Client: The target is branched-chain-amino-acid transaminase from Halothiobacillus.

Target sequence: MTHFAPFTMQDRGLAYGDGLFETMRLSRGQLSWWPEHFARMSYTCCVLGLPIPDEIDVRVAIDSAVAQSGKSEAVVKLMYTAGSGQRGYLRAEPVEPTLAVLIGDVPAADSQWSVQGLSVGLLKQSGGIPIPALSGLKHLNRLPQVLARMAWTKGVDECLIQDENGLILGGTQSNFYWLENGRWFTPPIQGSAIAGIVRALLCRYLGVTIAPVSIGRLALAQAAALSNAVRGVLPIGCLAGRVLSVDQSMELVARWQRLCDLQANVSAKPLDSAWFALQRQVAVLDSGSQVRCHKMFGEKG

Starting binder: GREVFLVLQLRKTPEGIKVQLFIVVNDDGYPRPEQFVAITDNPKEVLEEYLEIIKEMYEEAEEEDKPIFEEFIKFVEELISEM

The two are predicted to dock like this:
């Protein structure tokens, strides 16, 4: 049996945001896209220098929390921190991580979204000062997103954030997509944008192409959509005051829904990845671990 | 850009020492981890097996990735020598 450190008032997640989170959808008693969420969690651990937790131990913690909740429809939130620490920024050696699992209600959806789509504004606020090492990560330092949410105008369902040059980064809590010349596109992961699981699946399986976009170019968009792991793909019906038809974005929603119906066949298939080929059943962990990490950035022109 | 992490973790368990090798690649926001795991009373032997896996990956790696494999091979060889 694996043990995570108990949460304390000295937890570095609370003190410094020294950790990560994952937000998943439980639907009909099944945890959606768990292998992909664990892959992102693992990557985030590498970047933050945290030990990668055993997948089975994390899954057991989730399954236990879900069972105790009695829910078959829920939002499952993980928080994984560097645990309790000494005074100051230096972590304990070894790091003894804390894992928290929170089970919450699925947020209400507006039934008219499938007919009229979401209303999406545009924030003039930039996505904060970029820290390249943290780009795309779901780390616990979310004050910029809190402030962005506070800046929404009334009457919108989401707002897009842009960088200093007017390039769209995404929504405050979602990734963004637009249709141009019959093709779906999404902005690259930059600045405060989070590398979304739905975004990754749309790019991989549904032909979404990565490209930058400015506000001015969105005048050419035939349709638009948003995504996050909790709500899936959602159609945009009004983008910064411009009314958009939802017919084509609802087609993307339907394609996403079909991919979700095939989730057991798509997610973490042995035919697709070698990562499960040599896994062993994991015994319970009752001691600290050593984490050694070598990081290399690929060449970029 | 592309990122590659080679991560070795060793942890004590009631059944033995758990030795994990993670290979985590992030290519434009699409993390693709691989994991090799063993629980053993002889972690040196497992590390020697992982070293062979890493050396095979090195031979197949793109030139831009080879330096990280070289560094990691040296790291694992040093760890083995300390055992």
């Amino acid at each position: 049996m694996t043990h995570f450190a108990p949460f304390t008032m000295q937890d570095r997640g609370l003190a410094y945001g020294d950790g990560l989170f994952e937000t998943m959808r439980l639907s009909r008693g099944q945890l959606s896209w768990w292998p992909e969420h664990f892959a992102r969690m693992s990557y985030t651990c590498c970047v933050l220098g945290l030990p990668i937790p055993d997948e089975i131990d994390v899954r057991v913690a989730i399954d236990s929390a879900v069972a105790q909740s009695g829910k078959s429809e829920a939002v499952v939130k993980l928080m994984y921190t560097a645990g309790s620490g000494q005074r100051g920024y230096l972590r304990a050696e070894p790091v003894e991580p804390t894992l928290a699992v929170l089970i919450g209600d699925v947020p209400a959806a507006d039934s008219q979204w499938s007919v009229q789509g979401l209303s999406v504004g545009l924030l003039k606020q930039s996505g904060g000062i970029p820290i390249p090492a943290l780009s795309g990560l779901k780390h616990l330092n979310r004050l910029p997103q809190v402030l962005a949410r506070m800046a929404w105008t009334k009457g919108v369902d989401e707002c897009l954030i842009q960088d200093e040059n007017g390039l769209i980064l995404g929504g405050t809590q979602s990734n963004f997509y637009w249709l141009e010349n019959g093709r779906w596109f999404t902005p690259p992961i930059q600045g405060s944008a989070i590398a979304g699981i739905v975004r990754a699946l749309l790019c991989r399986y549904l032909g979404v192409t990565i490209a930058p976009v400015s506000i001015g170019r969105l005048a050419l968009a035939q349709a638009a959509a948003l995504s996050n792991a909790v709500r899936g793909v959602l159609p945009i019906g009004c983008l910064a005051g411009r009314v958009l038809s939802v017919d084509q974005s609802m087609e993307l929603v339907a394609r996403w829904q079909r991919l979700c119906d095939l989730q057991a066949n798509v997610s973490a298939k042995p035919l697709d990845s070698a990562w499960f080929a040599l896994q062993r059943q994991v015994a319970v962990l009752d001691s600290g671990s050593q984490v050694r990490c070598h990081k290399m950035f690929g060449e970029k022109g | 850009g592309r990122e590659v992490f080679l991560v070795l973790q060793l942890r004590k368990t009631p059944e033995g020492i758990k030795v994990q090798l993670f290979i985590v690649v992030n290519d434009d926001g699409y993390p693709r981890p691989e994991q090799f795991v063993a629980i053993t009373d002889n972690p040196k032997e497992v590390l020697e097996e992982y070293l062979e896996i890493i050396k095979e990956m090195y031979e197949e790696a793109e030139e831009e990735d080879k330096p990280i494999f070289e560094e990691f091979i040296k790291f694992v060889e040093e760890l083995i020598s300390e055992m």

Consultant: All structures and effects on binding discussed here are computational predictions, not measurements.

Client: Good or bad for binding: changing the binder by Q20M, E34V and D41N?

Consultant: Good, by prediction. M20 trades a hydrogen bond to target D54 for packing, while V34 and N41 gain contacts with target L271 and A283. The pose shifts, so no single change earns the credit. This becomes the reference, the best design so far, on which further changes build.

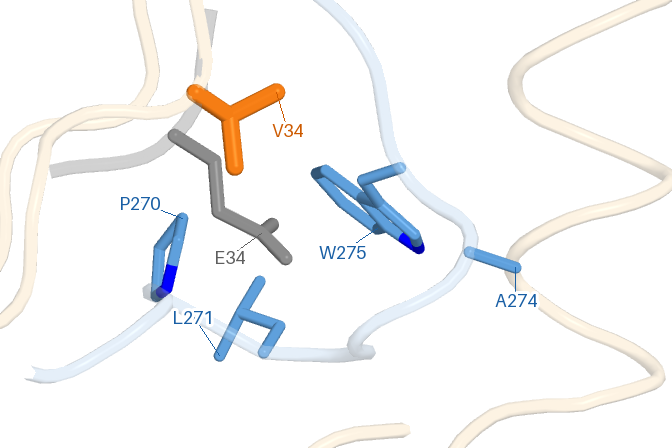
E34V near target L271 and W275, with the old side chain gray, the new orange and target residues blue. Here and below, any dashes link polar atoms that lie close in one sampled model; a bond that most other predictions lack is treated as absent in the text.

Client: Should the E15Q, P31F, I53E design bind worse than the reference?

Consultant: Yes, it is predicted to bind worse, so the reference stays. P31 only grazes target A39, whereas F31 lies against A39, R40, Y43 and A195. However, binder position 15 loses its backbone hydrogen bond to target A283, and binder E3 stops packing against target K295, perhaps outweighing that gain.

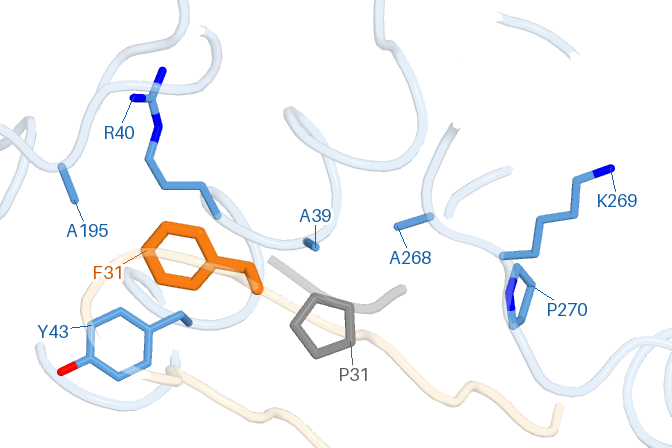
P31F beside target A39, R40, Y43 and A195.

Client: How do P14L, K18V and M57I alter the interaction?

Consultant: The predicted interaction is greatly diminished, with no reliable placement of the binder. Valine cannot replace K18's salt bridges to target D54 and D57, a plausible cause, though the other changes may contribute.

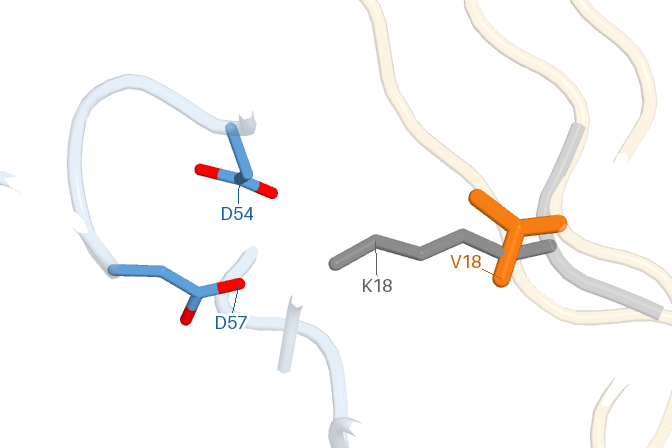
K18V beside target D54 and D57.

Client: Are F22N, P31F and P33N good or bad for binding?

Consultant: Good, in the model, and all three carry forward. F31 again covers target A39, R40, Y43 and A195, suggesting that a broad ring suits this patch. N22 keeps the contact with target I52, and N33 touches target A39 and S42 rather than F38 and A39. Their separate contributions are unresolved.

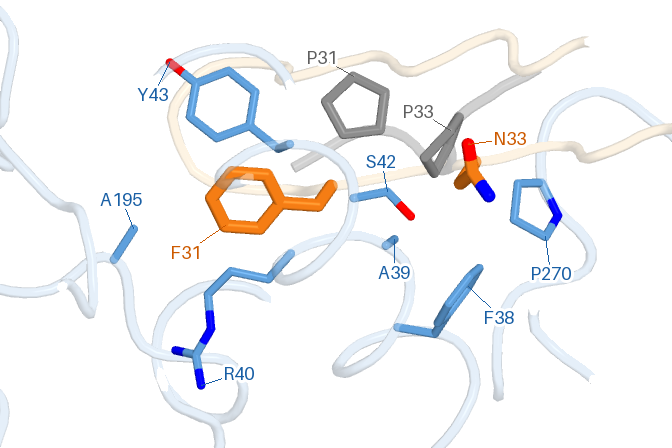
P31F and P33N near target A39, S42 and Y43, with the old binder laid onto the new pose.

Client: Would E15Q, I23A and I53E weaken binding?

Consultant: No, predicted binding improves, making this the reference. Q15 brushes target V282 and A283, position 23 stays off the interface, and E53 gives up isoleucine's contact with target L278. As the pose shifts, binder V4, F5 and L6 gain packing against target M296, V47 and H294. E15Q and I53E also appear in an earlier, poorer design, so I23A or the changed background may matter.

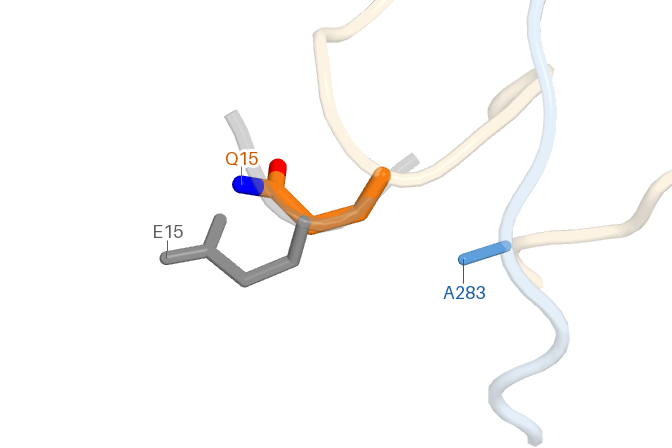
E15Q beside target A283.

Client: What do E3M, R32Q and E82A do to the interaction?

Consultant: They leave it about the same in the prediction, so the reference stands. Salt bridges to target K295, D272 and R292 disappear. New packing, of M3 against target M296 and G298 and of Q32 against target L271, may compensate.

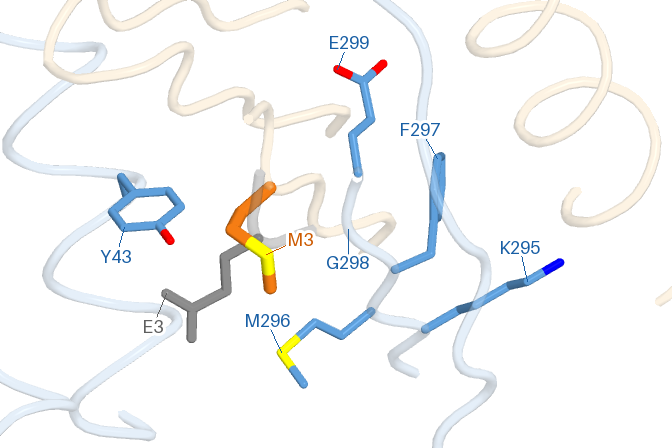
E3M among target Y43, K295, M296 and G298.

Client: Good or bad: N22V, V24I and Q35R?

Consultant: Bad for predicted binding. Binder positions 22 and 24 lose contact with target I52 and C46, respectively. R35 gains a salt bridge to target E55 and a hydrogen bond to S42, but forfeits glutamine's hydrogen bonds to the target backbone at P53 and E55. Fit may matter more here than added charge.

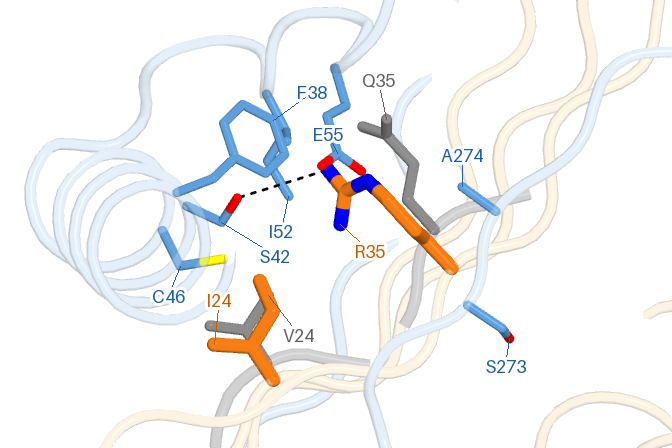
Q35R and V24I near target F38, S42, C46 and E55.

Client: Should the R11K, N33V, N41T design bind worse?

Consultant: No, it is expected to roughly match the reference, which stays. K11 preserves the positive charge and the salt bridge to target E96. V33 adds contact with target F38, while T41 loses target V282 and only skims L285.

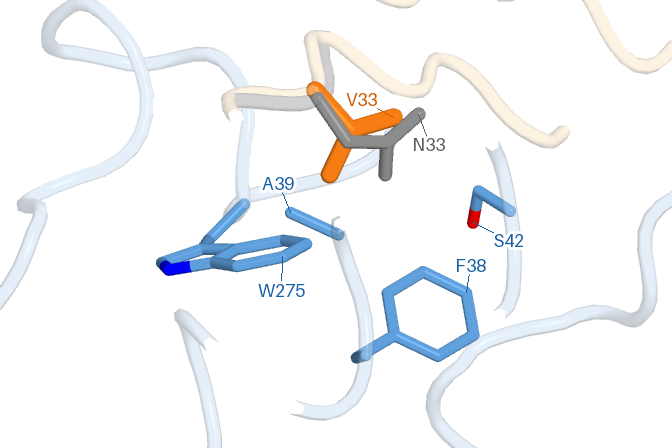
N33V beside target F38, A39 and W275.

Client: How is the interaction affected by R32S, N33L and N41D?

Consultant: As modelled, it is essentially unaltered, and none is kept. S32 exchanges a salt bridge to target D272 for contact with L271, L33 adds target F38, and D41 loses target V282. Gains and losses may cancel.

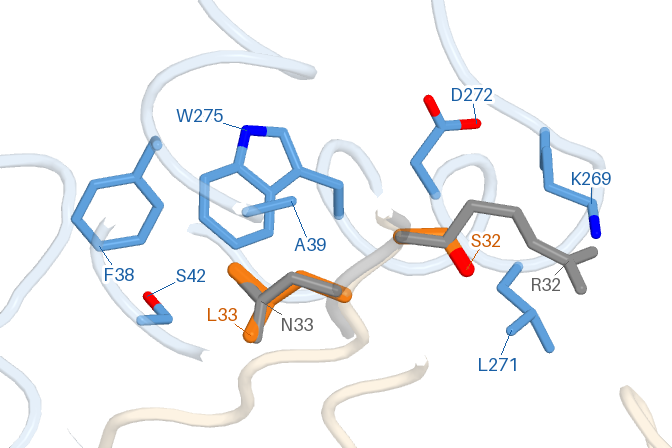
N33L and R32S near target F38, L271, D272 and W275.

Client: Are L6F, M20I and V34I good or bad?

Consultant: Neither, by prediction, so the reference holds. F6 loses packing with target M296 but keeps the backbone hydrogen bond to H294, which needs no particular side chain. I20 only grazes target I52 and D54, where methionine rests against P53 and D54. Binder position 34 has no lasting contact either way.

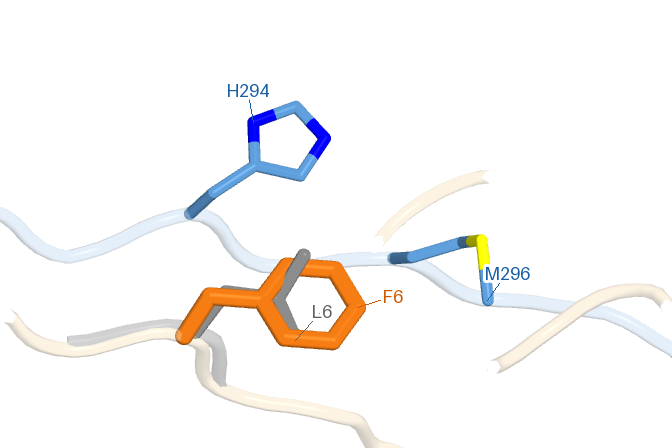
L6F beside target H294 and M296.

Client: Would a design with D27N, N33P and Y50F bind less well?

Consultant: Yes, it is predicted to trail the reference. P33 touches target P270 instead of W275, N27 stays off the interface, and F50 hardly reaches target L278. The pose shifts and binder R11 loses its salt bridge to target E96. Proline may strain the strand, though it is not tested alone.

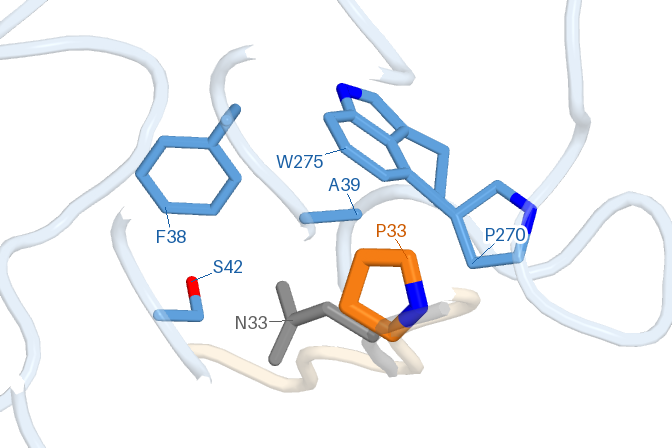
N33P near target A39, P270 and W275.

Client: How do L6F, N33R and Q35S alter the interaction?

Consultant: It is sharply diminished in the model, leaving no trustworthy pose. L6F is tolerated in an earlier design, so suspicion falls on the others. Arginine may crowd target A39 and W275, and serine may be too short for Q35's hydrogen bonds to the target backbone.

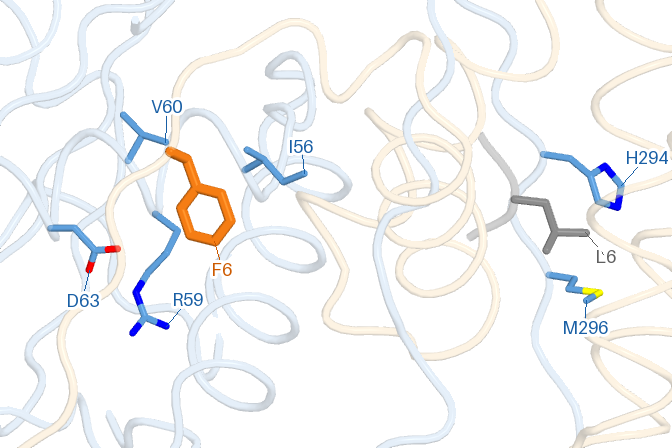
L6F near target H294 and M296, with the variant laid onto the earlier design's pose.

Client: Good or bad for binding: E3D, A23L and V25I?

Consultant: Neither, as computed, and the reference stays. The shorter D3 retains the hydrogen bond to target Y43 but loses the salt bridge to K295, again suggesting that this bridge is dispensable. Binder positions 23 and 25 remain off the interface.

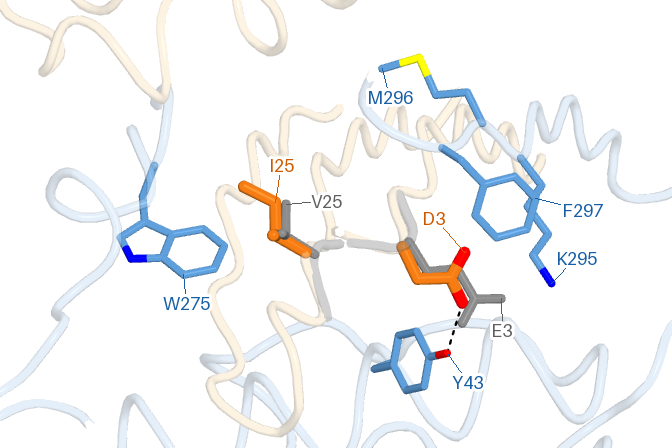
E3D and V25I with target Y43, K295 and F297.

Client: Should P14R, V34Q and F36R make binding worse?

Consultant: Yes, predicted binding falls. Q34 picks up target L271, while neither arginine finds a lasting partner. The binder shifts, and its R2 and V4 lose backbone hydrogen bonds to target G298 and M296, which suggests an indirect effect.

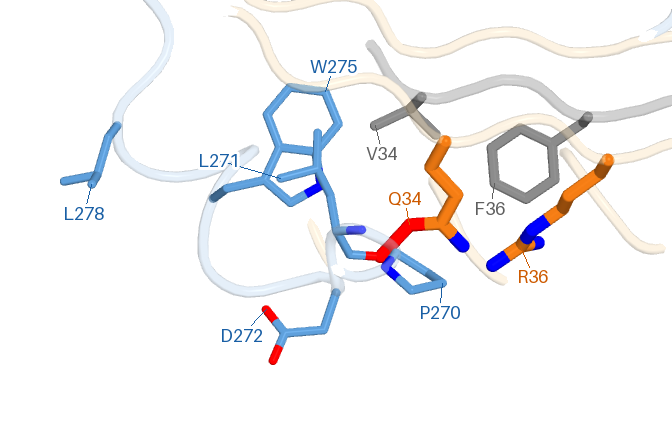
V34Q and F36R near target L271, W275 and L278.

Client: What happens to the interaction with V7A, L8A and E71I?

Consultant: It is predicted to diminish. V7 nestles against target I52 and C293, whereas the smaller alanine scarcely reaches I52. A8 loses the backbone hydrogen bond to target R292, and I71 loses contact with target M296. Trimming side chains may loosen the binder's first strand.

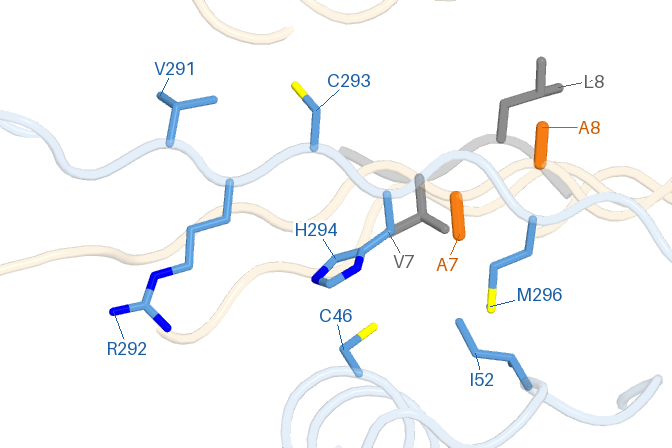
V7A and L8A beside target I52, R292 and C293.

Client: Good or bad: D27P, V34I and F36I?

Consultant: Very bad, by prediction. Local contacts do not explain it, since none of these positions steadily engages the target before or after. The pose shifts, however, and backbone hydrogen bonds to target G298 and M296 disappear. Proline might distort the binder's sheet.

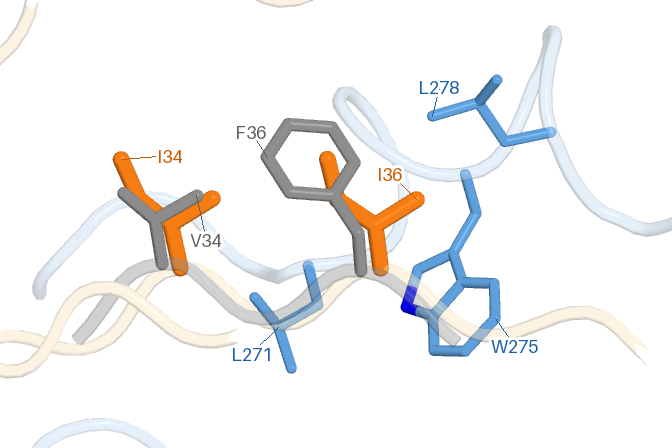
V34I and F36I near target L271, W275 and L278.

Client: Should the Q9R, G16V, Q35E design bind worse than the reference?

Consultant: Yes, far worse in the prediction, with no dependable bound arrangement. Binder Q9 and Q35 both hydrogen-bond to the target backbone. Arginine may be too bulky beside target I52, and glutamate cannot donate hydrogen bonds and may repel target D54 and E55. Losing glycine's flexibility could also contribute.

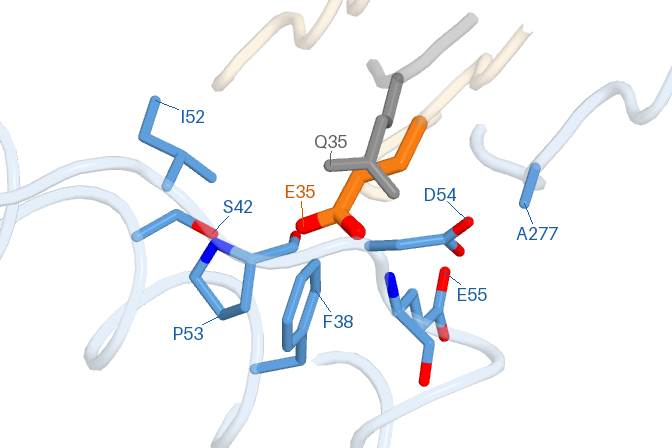
Q35E near target P53, D54 and E55, with the variant laid onto the earlier design's pose.

Client: Which design comes out best overall?

Consultant: It carries E15Q, Q20M, F22N, I23A, P31F, P33N, E34V, D41N and I53E. It is predicted to bind far better than the start, with a confidently modelled interface.

Final binder: GREVFLVLQLRKTPQGIKVMLNAVVNDDGYFRNVQFVAITNNPKEVLEEYLEEIKEMYEEAEEEDKPIFEEFIKFVEELISEM

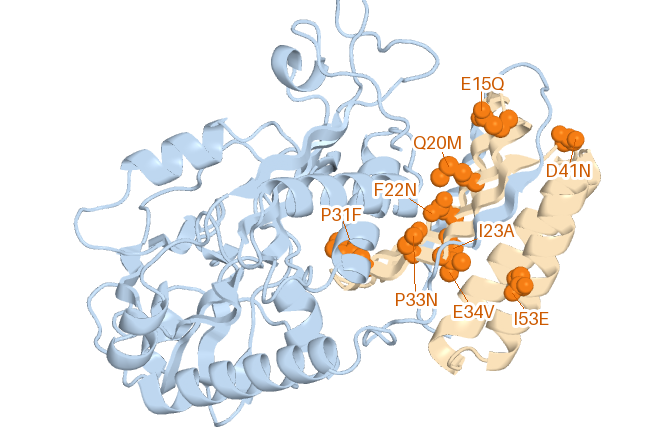
The final complex, with the target pale blue, the binder pale orange and side chains differing from the start as orange spheres.

Client: What does this target want from a binder?

Consultant: The predictions favor backbone pairing of binder positions 2, 4, 6, 8 and 10 with target G298, M296, H294, R292 and Q290. Alongside it, they favor hydrophobic binder residues F5, V7, V24 and F31 over the target surface around Y43, C46 and I52. Near target residues 52 to 57, they favor binder glutamines at 9 and 35 for hydrogen bonds to the backbone, and a positive charge at 18.

Binder position 33 tolerates asparagine, valine or leucine, and the salt bridges from positions 3, 32 and 82 appear replaceable. The predictions argue against alanines at binder positions 7 and 8, proline at 27, proline or arginine at 33, and replacing Q9, K18, Q35 or F36. Because the changes come in groups, each preference remains an inference.